# Mutating a minibinder against a Treponema PIN-family protein

The target is a putative toxin-antitoxin system toxin component of the PIN family, from Treponema.

Target sequence: MKIFAVIDTNVLVSALIKSNEDSATVKILLEVFNKTIIPVYSKEIIAEYSEVLSRNKFKKKFTPEAKKLLIKAIIDNGKELSGIETEEKPSDPDDVIFYEVTMDSRQTDETFLVTGNIKDFPIKPFVVQPEEMMRIIEERRKR

Starting minibinder: MEEFREEFEEIFEGMLAALERARREGRASPEGIRAITEEYEYALAKAYYRLFVQGSEEEFDELAAIFEERVRRINQ

This is the structural model for those sequences.
């Protein structure tokens, strides 16, 4: 089973701050490493990941080398797209690229946008919170 | 502690063995080397994240430094 997903930066940050396997954001990142989730991104999204991770100090000292390795793993095992213009847009300009890359990917593949703030995006069944993404994955594994 | 250490060591040793095998078999082109290192770098990222999430503070403090030093050497 493979699921394409655009991962909101805050989901990635949450997964790196939390140390609890029961956290949905931690489970999301583990599914990326297990190749169940294929991350979809753009150059702008990768730049945002890199910038945010460089600014934050993490309690477990997730080091610059480890951060670079994580970003490299996403790039090398994911799908790069540029995004497409959409009529419906998130209210926050900073969220537009995540939605546009999701819509670009959905032209060819079932793709979810995983975000903790679904209200910041157009209401769509493919815009899901981390908990719902994990419920979908778990349900499909039972089939 | 030993489980995480063994995993890191197996990954690093596996990568070095794969690179040596590729060299012996004439498959050490830039593309061949990159394909090998990318596979093992992915395994290392996964192992490191598992340590980060599941390891005790003592396990993390000890093994993260070893991991970082070895990753740094791969990039040299």
């Amino acid at each position: 089973m493979k699921i394409f997903a655009v991962i909101d930066t805050n989901v990635l940050v949450s997964a790196l701050i939390k140390s609890n396997e029961d956290s949905a954001t931690v489970k999301i990142l583990l599914e990326v490493f297990n190749k169940t989730i294929i991350p979809v991104y753009s150059k702008e999204i990768i730049a945002e990941y890199s910038e945010v991770l460089s600014r934050n100090k993490f309690k477990k000292k997730f080091t610059p080398e480890a951060k670079k390795l994580l970003i490299k793993a996403i790039i090398d095992n994911g799908k790069e797209l540029s995004g497409i213009e959409t009529e419906e847009k998130p209210s926050d300009p900073d969220d537009v690229i995540f939605y546009e890359v999701t819509m670009d990917s959905r032209q060819t593949d079932e793709t979810f946008l995983v975000t903790g703030n679904i209200k910041d995006f157009p209401i769509k069944p493919f815009v899901v919170q981390p908990e719902e993404m994990m419920r979908i994955i778990e349900e499909r594994r039972k089939r | 502690m030993e489980e995480f250490r063994e995993e890191f060591e197996e990954i690093f040793e596996g990568m070095l063995a794969a690179l040596e095998r590729a060299r012996r078999e004439g498959r050490a082109s830039p593309e061949g080397i990159r394909a090998i290192t990318e596979e093992y770098e992915y395994a290392l990222a996964k192992a490191y994240y598992r340590l980060f999430v599941q390891g005790s503070e003592e396990e993390f403090d000890e093994l993260a430094a070893i991991f970082e030093e070895r990753v740094r050497r791969i990039n040299q």

All structures and outcomes here come from computational predictions judged at the interface, not from measurements.

## Candidate 1

Mutating arginine 72 to isoleucine in the binder produces about the same predicted binding as the starting design, which remains the running best. On helix 3, the arginine forms a salt bridge with target Glu65, whereas isoleucine simply rests against it. Binder Glu38 also loses its bridge to target Lys72, so neither pairing looks essential.

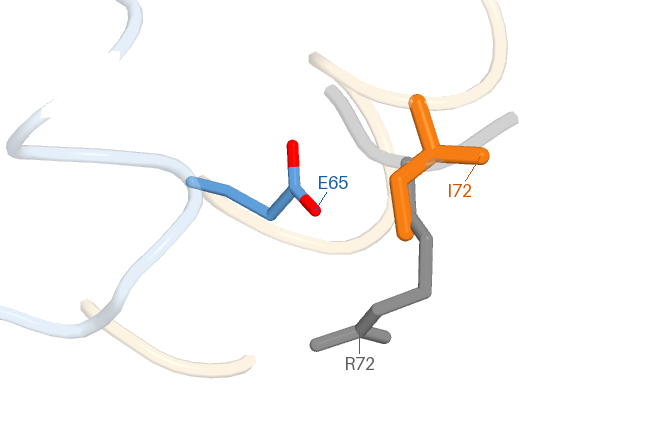
Arginine 72 (gray) to isoleucine (orange), with target Glu65 in blue. In every panel, a dashed line is a polar contact in that particular model; only those that persist from model to model count as bonds in the text.

## Candidate 2

As for tyrosine 49 to arginine, the binder is predicted to hold the target more loosely. From helix 2, the tyrosine lies among target Leu16, Val26, Leu29, Leu30 and Phe33 and hydrogen-bonds to the backbone of Ala15. The arginine variant cannot be placed reliably, probably because so greasy a pocket offers little to a charge. Tyr49 stays.

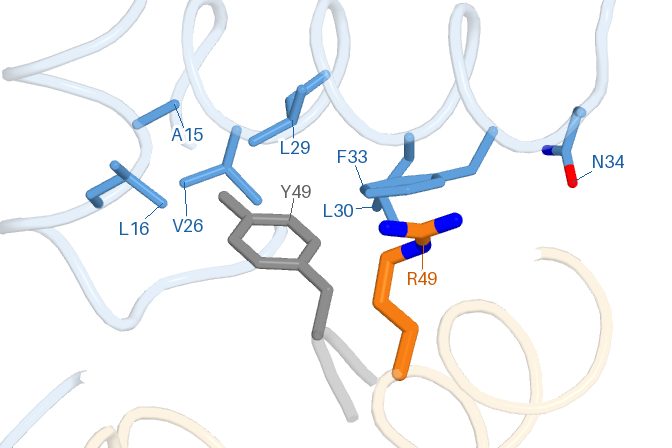
Tyrosine 49 to arginine, overlaid on the earlier pose, with target Ala15, Leu16, Val26, Leu29, Leu30 and Phe33.

## Candidate 3

Following mutation of tyrosine 42 to leucine, the modelled complex is more stable. This helix 2 position gives up hydrogen bonding to the backbone of target Val32 and Phe33, and contact with Ala73, but still meets Phe33, Lys35 and Asn77. A smaller aliphatic group may fit better, though the contacts alone don't explain the gain. Leu42 is carried forward.

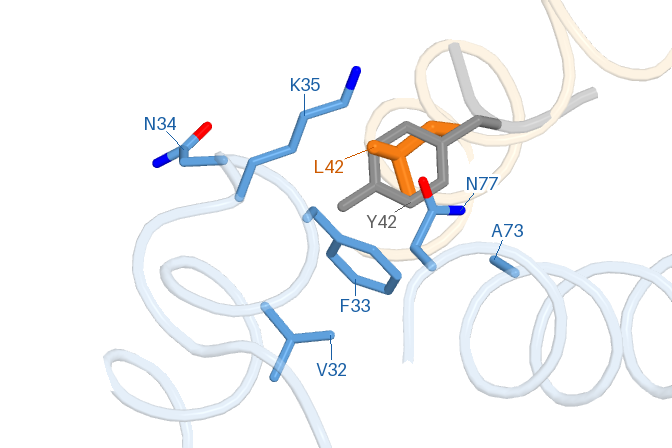
Tyrosine 42 to leucine, with target Val32, Phe33, Lys35, Ala73 and Asn77.

## Candidate 4

After glutamate 38 to alanine, predicted binding is enhanced. The glutamate, on helix 2, pairs with target Lys72 but also sits near the negative charge of Asp76. Alanine lies against Asp76, and its backbone hydrogen-bonds to target Asn77, while binder Glu39 gains a salt bridge to target Lys35. Relief of repulsion plausibly helps outweigh the lost pairing. Ala38 joins the running best.

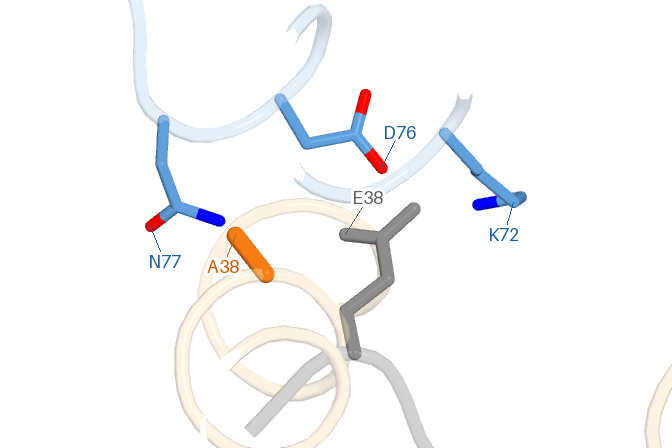
Glutamate 38 to alanine, with target Lys72, Asp76 and Asn77.

## Candidate 5

With alanine 45 to isoleucine in place, the target is predicted to be engaged far worse than by the running best. The alanine's methyl group points from helix 2 at target Phe33 and Leu69, and the variant has no dependable binding pose. There is probably no room for a branched side chain, so Ala45 stays.

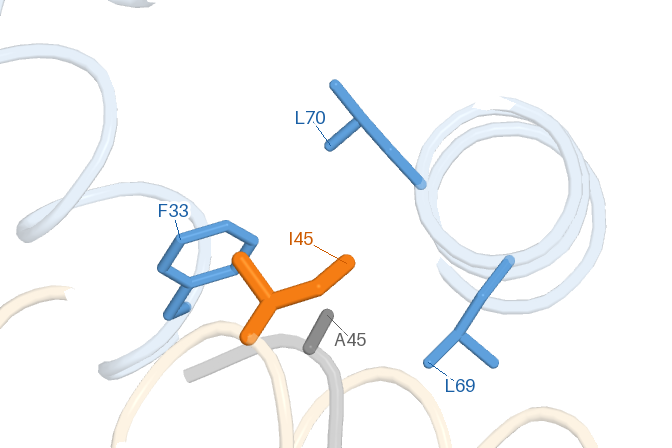
Alanine 45 to isoleucine, overlaid on the earlier pose, with target Phe33, Leu69 and Leu70.

## Candidate 6

It would seem that phenylalanine 67 to tryptophan leaves predicted affinity lower. The phenylalanine reaches from helix 3 to target Leu69, while tryptophan finds no consistent partner on the target. The larger ring may be unable to settle in the same space, and it is dropped.

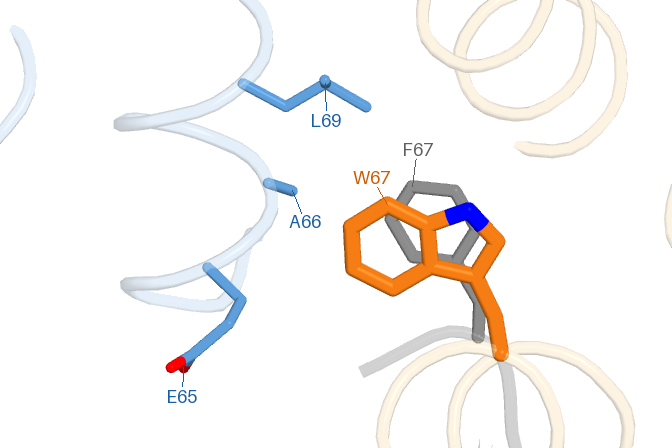
Phenylalanine 67 to tryptophan, with target Glu65, Ala66 and Leu69.

## Candidate 7

Compared with the running best, phenylalanine 52 to lysine produces far looser predicted binding. The ring, on helix 2, nestles against target Leu16, Lys61 and Phe62. The lysine variant's placement is uncertain, but it would presumably sacrifice that hydrophobic fit and bring a positive charge near Lys61. Phe52 is retained.

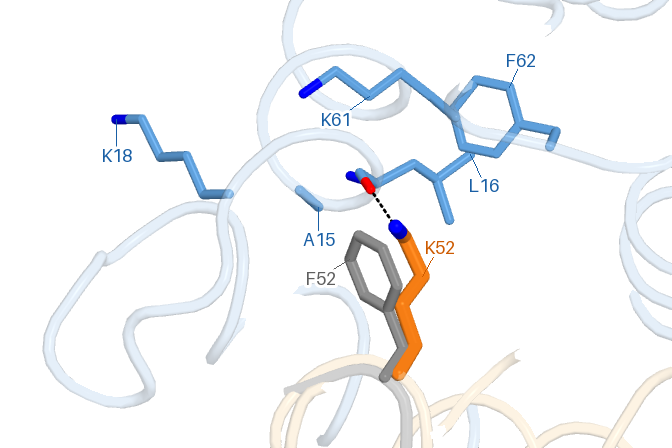
Phenylalanine 52 to lysine, with target Leu16, Lys18, Lys61 and Phe62.

## Candidate 8

As for phenylalanine 52 to glutamate, the binder is expected to bind far more loosely. No trustworthy pose emerges, even though an acid could in principle pair with target Lys61. Since both charges fare badly, the patch around target Leu16 and Phe62 seems to need a nonpolar partner. The running best is unchanged.

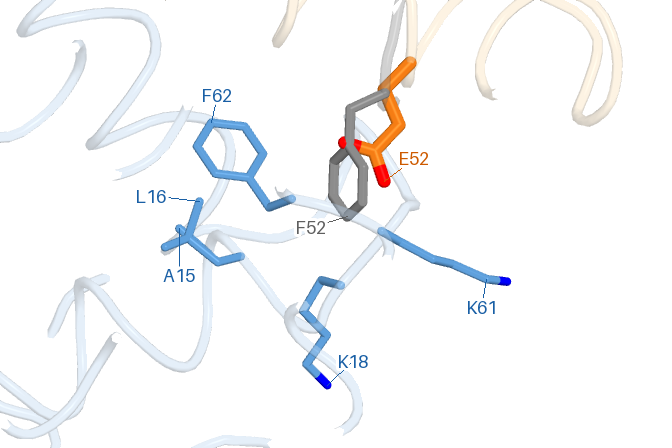
Phenylalanine 52 to glutamate, overlaid on the earlier pose, with target Leu16, Lys18, Lys61 and Phe62.

## Candidate 9

Following lysine 46 to isoleucine and glutamate 57 to tryptophan, the modelled complex is far less stable. Binder Lys46, on helix 2, lies along target Phe33 and hydrogen-bonds to Asn34; binder Glu57, on helix 3, only grazes target Lys61. Neither replacement can be positioned with confidence. The lost hydrogen bond or the added bulk could be responsible, and both mutations are discarded.

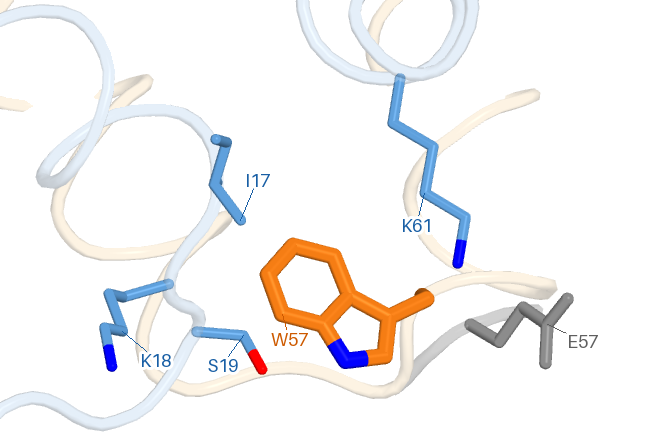
Glutamate 57 to tryptophan, overlaid on the earlier pose, with target Ile17, Lys18, Ser19 and Lys61.

## Candidate 10

After phenylalanine 67 to tyrosine, computed binding is reduced. Tyrosine keeps the contact with target Leu69 and adds one with Glu65, so the contacts give no clear reason. Taken with the tryptophan result, this suggests the site dislikes a larger or more polar ring. Phe67 stays.

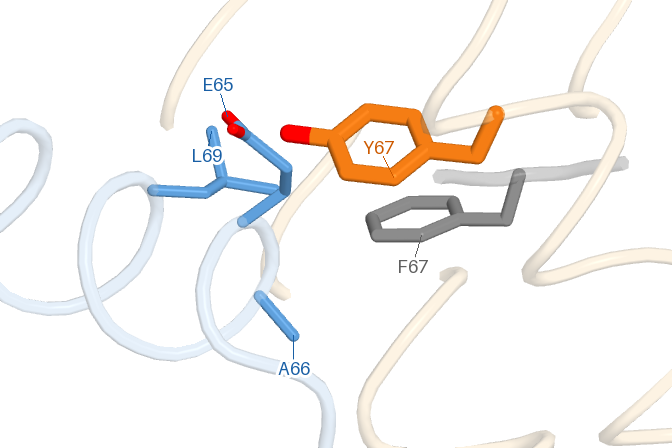
Phenylalanine 67 to tyrosine, with target Glu65, Ala66 and Leu69.

## Candidate 11

With leucine 42 to isoleucine and glutamate 68 to aspartate in place, the target is predicted to be engaged better than by the running best. Isoleucine keeps target Phe33, Lys35 and Asn77 and also reaches Ala73. On helix 3, aspartate behaves much like glutamate, hydrogen-bonding to target Thr63 while sitting near the like-charged Glu65. Binder Glu39 loses its salt bridge. Neither mutation can be credited alone, and both are carried forward.

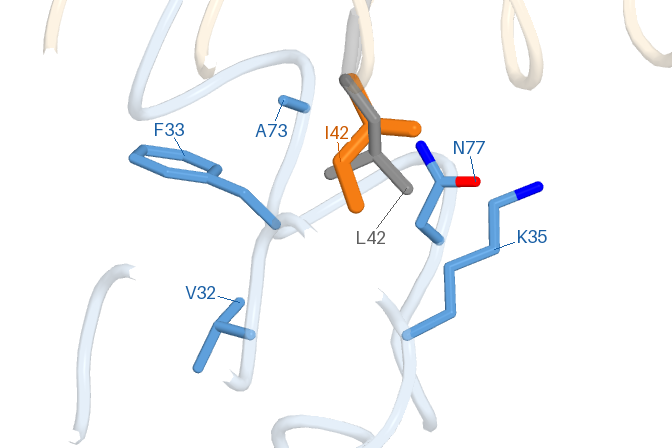
Leucine 42 to isoleucine, with target Phe33, Lys35, Ala73 and Asn77.

## Candidate 12

It appears that isoleucine 42 to threonine with tyrosine 49 to phenylalanine leaves predicted affinity lower. Threonine hydrogen-bonds to target Asn77 but lets go of Lys35 and Ala73, and binder Ala38 loses its hold on target Asp76 and Asn77. Phenylalanine fills the tyrosine's pocket but lacks the hydroxyl that bonds to target Ala15. Either mutation could carry the cost, and neither is kept.

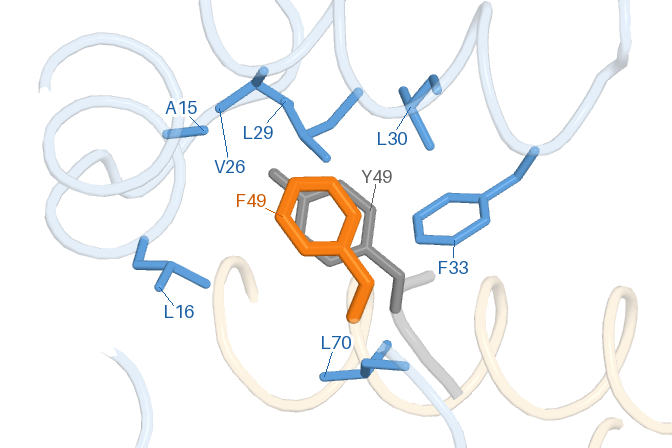
Tyrosine 49 to phenylalanine, with target Ala15, Leu16, Val26, Leu29, Leu30 and Phe33.

## Candidate 13

Together, tyrosine 48 to isoleucine and phenylalanine 52 to valine produce far looser predicted binding than the running best. Binder Tyr48, on helix 2, hydrogen-bonds to target Thr63 and leans on Ala66, whereas isoleucine hardly reaches the target. Valine still meets target Lys61 and Phe62 but loses Leu16. Removing both rings likely leaves this region underfilled, so the pair is set aside.

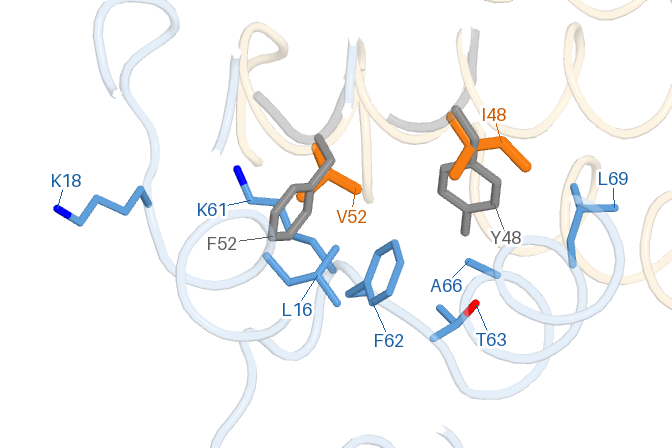
Tyrosine 48 to isoleucine and phenylalanine 52 to valine, with target Leu16, Lys61, Phe62, Thr63 and Ala66.

## Candidate 14

As for aspartate 68 to threonine, the binder is predicted to bind far more loosely. Threonine preserves the hydrogen bond to target Thr63 and the contact with Glu65, and it removes a like-charge pairing. Binder Tyr48 even gains contacts with target Lys61 and Phe62. None of this explains the large drop. Asp68 stays.

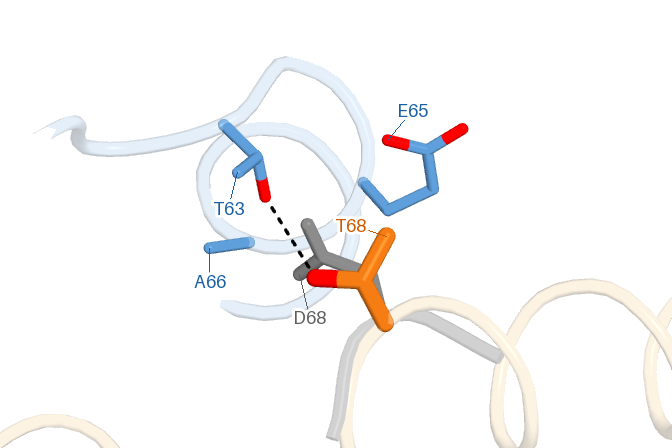
Aspartate 68 to threonine, with target Thr63, Glu65 and Ala66.

## Candidate 15

Following glutamate 41 to phenylalanine, the computed complex is far less stable. This helix 2 glutamate forms a salt bridge with target Lys72, despite lying near Asp76, and the variant yields no reliable pose. Losing the bridge, or forcing a ring between charged residues, may be the cause. Glu41 is retained.

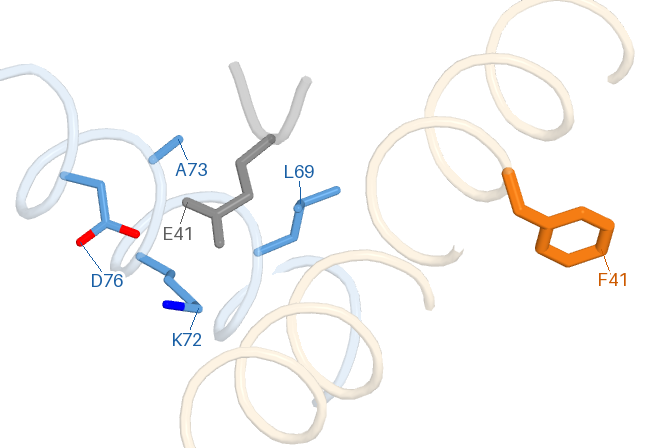
Glutamate 41 to phenylalanine, overlaid on the earlier pose, with target Leu69, Lys72, Ala73 and Asp76.

## Candidate 16

After isoleucine 42 to threonine and leucine 44 to methionine, predicted binding is reduced. Threonine trades the isoleucine's packing for a hydrogen bond to target Asn77, and binder Ala38 again loses its contacts. Methionine, also on helix 2, only brushes target Leu69, which the leucine rests against. Threonine has now featured in two setbacks, suggestive although it is not tested alone. Both mutations are dropped.

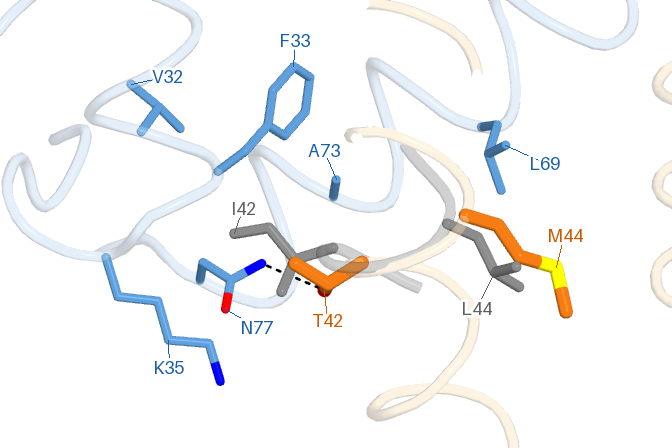
Isoleucine 42 to threonine and leucine 44 to methionine, with target Phe33, Lys35, Leu69, Ala73 and Asn77.

## Candidate 17

With glutamate 39 to aspartate in place, the target is predicted to be engaged about as well as by the running best. The glutamate, on helix 2, skims target Lys35 and Asn77, while aspartate makes a salt bridge with Lys35. Such a pair may be worth little where water competes for both charges. Glu39 remains.

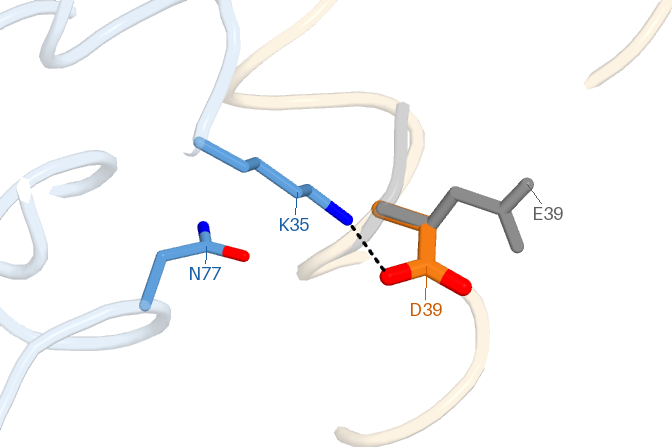
Glutamate 39 to aspartate, with target Lys35 and Asn77.

## Candidate 18

It would seem that valine 53 to leucine with asparagine 75 to methionine leaves predicted affinity higher. On helix 2, leucine keeps target Val26 and exchanges Glu21 for Ser19. On helix 3, the asparagine scarcely reaches target Lys68 and Lys72, whereas methionine lies against both and against Leu69. Added nonpolar contact is a plausible reason, though the two contributions cannot be separated. Both are carried forward.

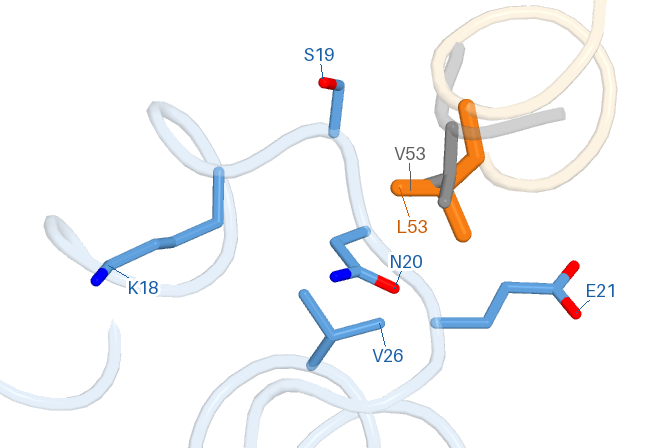
Valine 53 to leucine, with target Ser19, Glu21 and Val26.

## Candidate 19

Compared with the running best, glutamate 39 to aspartate with lysine 46 to glycine produces far looser predicted binding. Aspartate again bridges to target Lys35. Glycine loses the hydrogen bond to target Asn34 and most contact with Phe33, and binder Tyr48 and Gln54 lose their hydrogen bonds too. Since aspartate alone is roughly neutral in candidate 17, glycine, which also tends to weaken helices, is the likelier cause. Neither is kept.

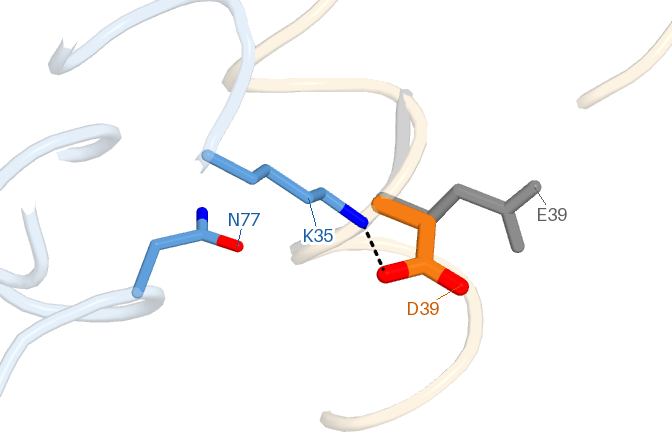
Glutamate 39 to aspartate, with target Lys35 and Asn77.

## The final design

The overall best is candidate 18, which differs from the start by Ala38, Ile42, Leu53, Asp68 and Met75. It is predicted to bind far better than the starting design, and its interface is modelled with confidence.

Final minibinder: MEEFREEFEEIFEGMLAALERARREGRASPEGIRAITAEYEIALAKAYYRLFLQGSEEEFDELAAIFDERVRRIMQ

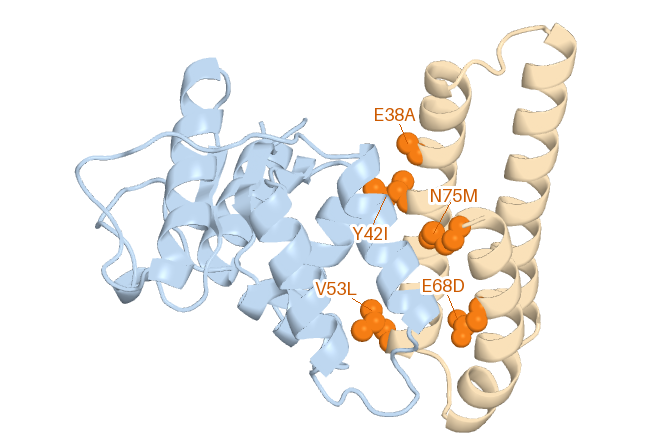
The final complex, with the target pale blue, the binder pale orange and the side chains that differ from the start as orange spheres.

## What this target wants from a binder

The predictions favor a hydrophobic face on helix 2, centered on two rings: binder Tyr49 in the pocket lined by target Leu16, Val26, Leu29, Leu30 and Phe33, and binder Phe52 against target Leu16 and Phe62. They favor a small residue at binder position 45, an aliphatic one at 42, and alanine over glutamate at 38, beside target Asp76.

Around that core, the best-ranked design pairs binder Glu41 with target Lys72 and binder Lys46 with target Asn34, while binder Tyr48 and Asp68 both hydrogen-bond to target Thr63. Phenylalanine is the preferred ring at binder position 67, and leucine at 53 with methionine at 75 helps as a pair.

The predictions argue against charge at binder positions 49 and 52, extra bulk at 45 and 67, phenylalanine at 41, shrinking 48 and 52 together and, for unclear reasons, threonine at 68. Threonine at 42 and replacement of Lys46 also look unfavorable, though both are seen only alongside other mutations. Adding or removing a salt bridge at binder position 39 or 72 makes little difference to predicted binding.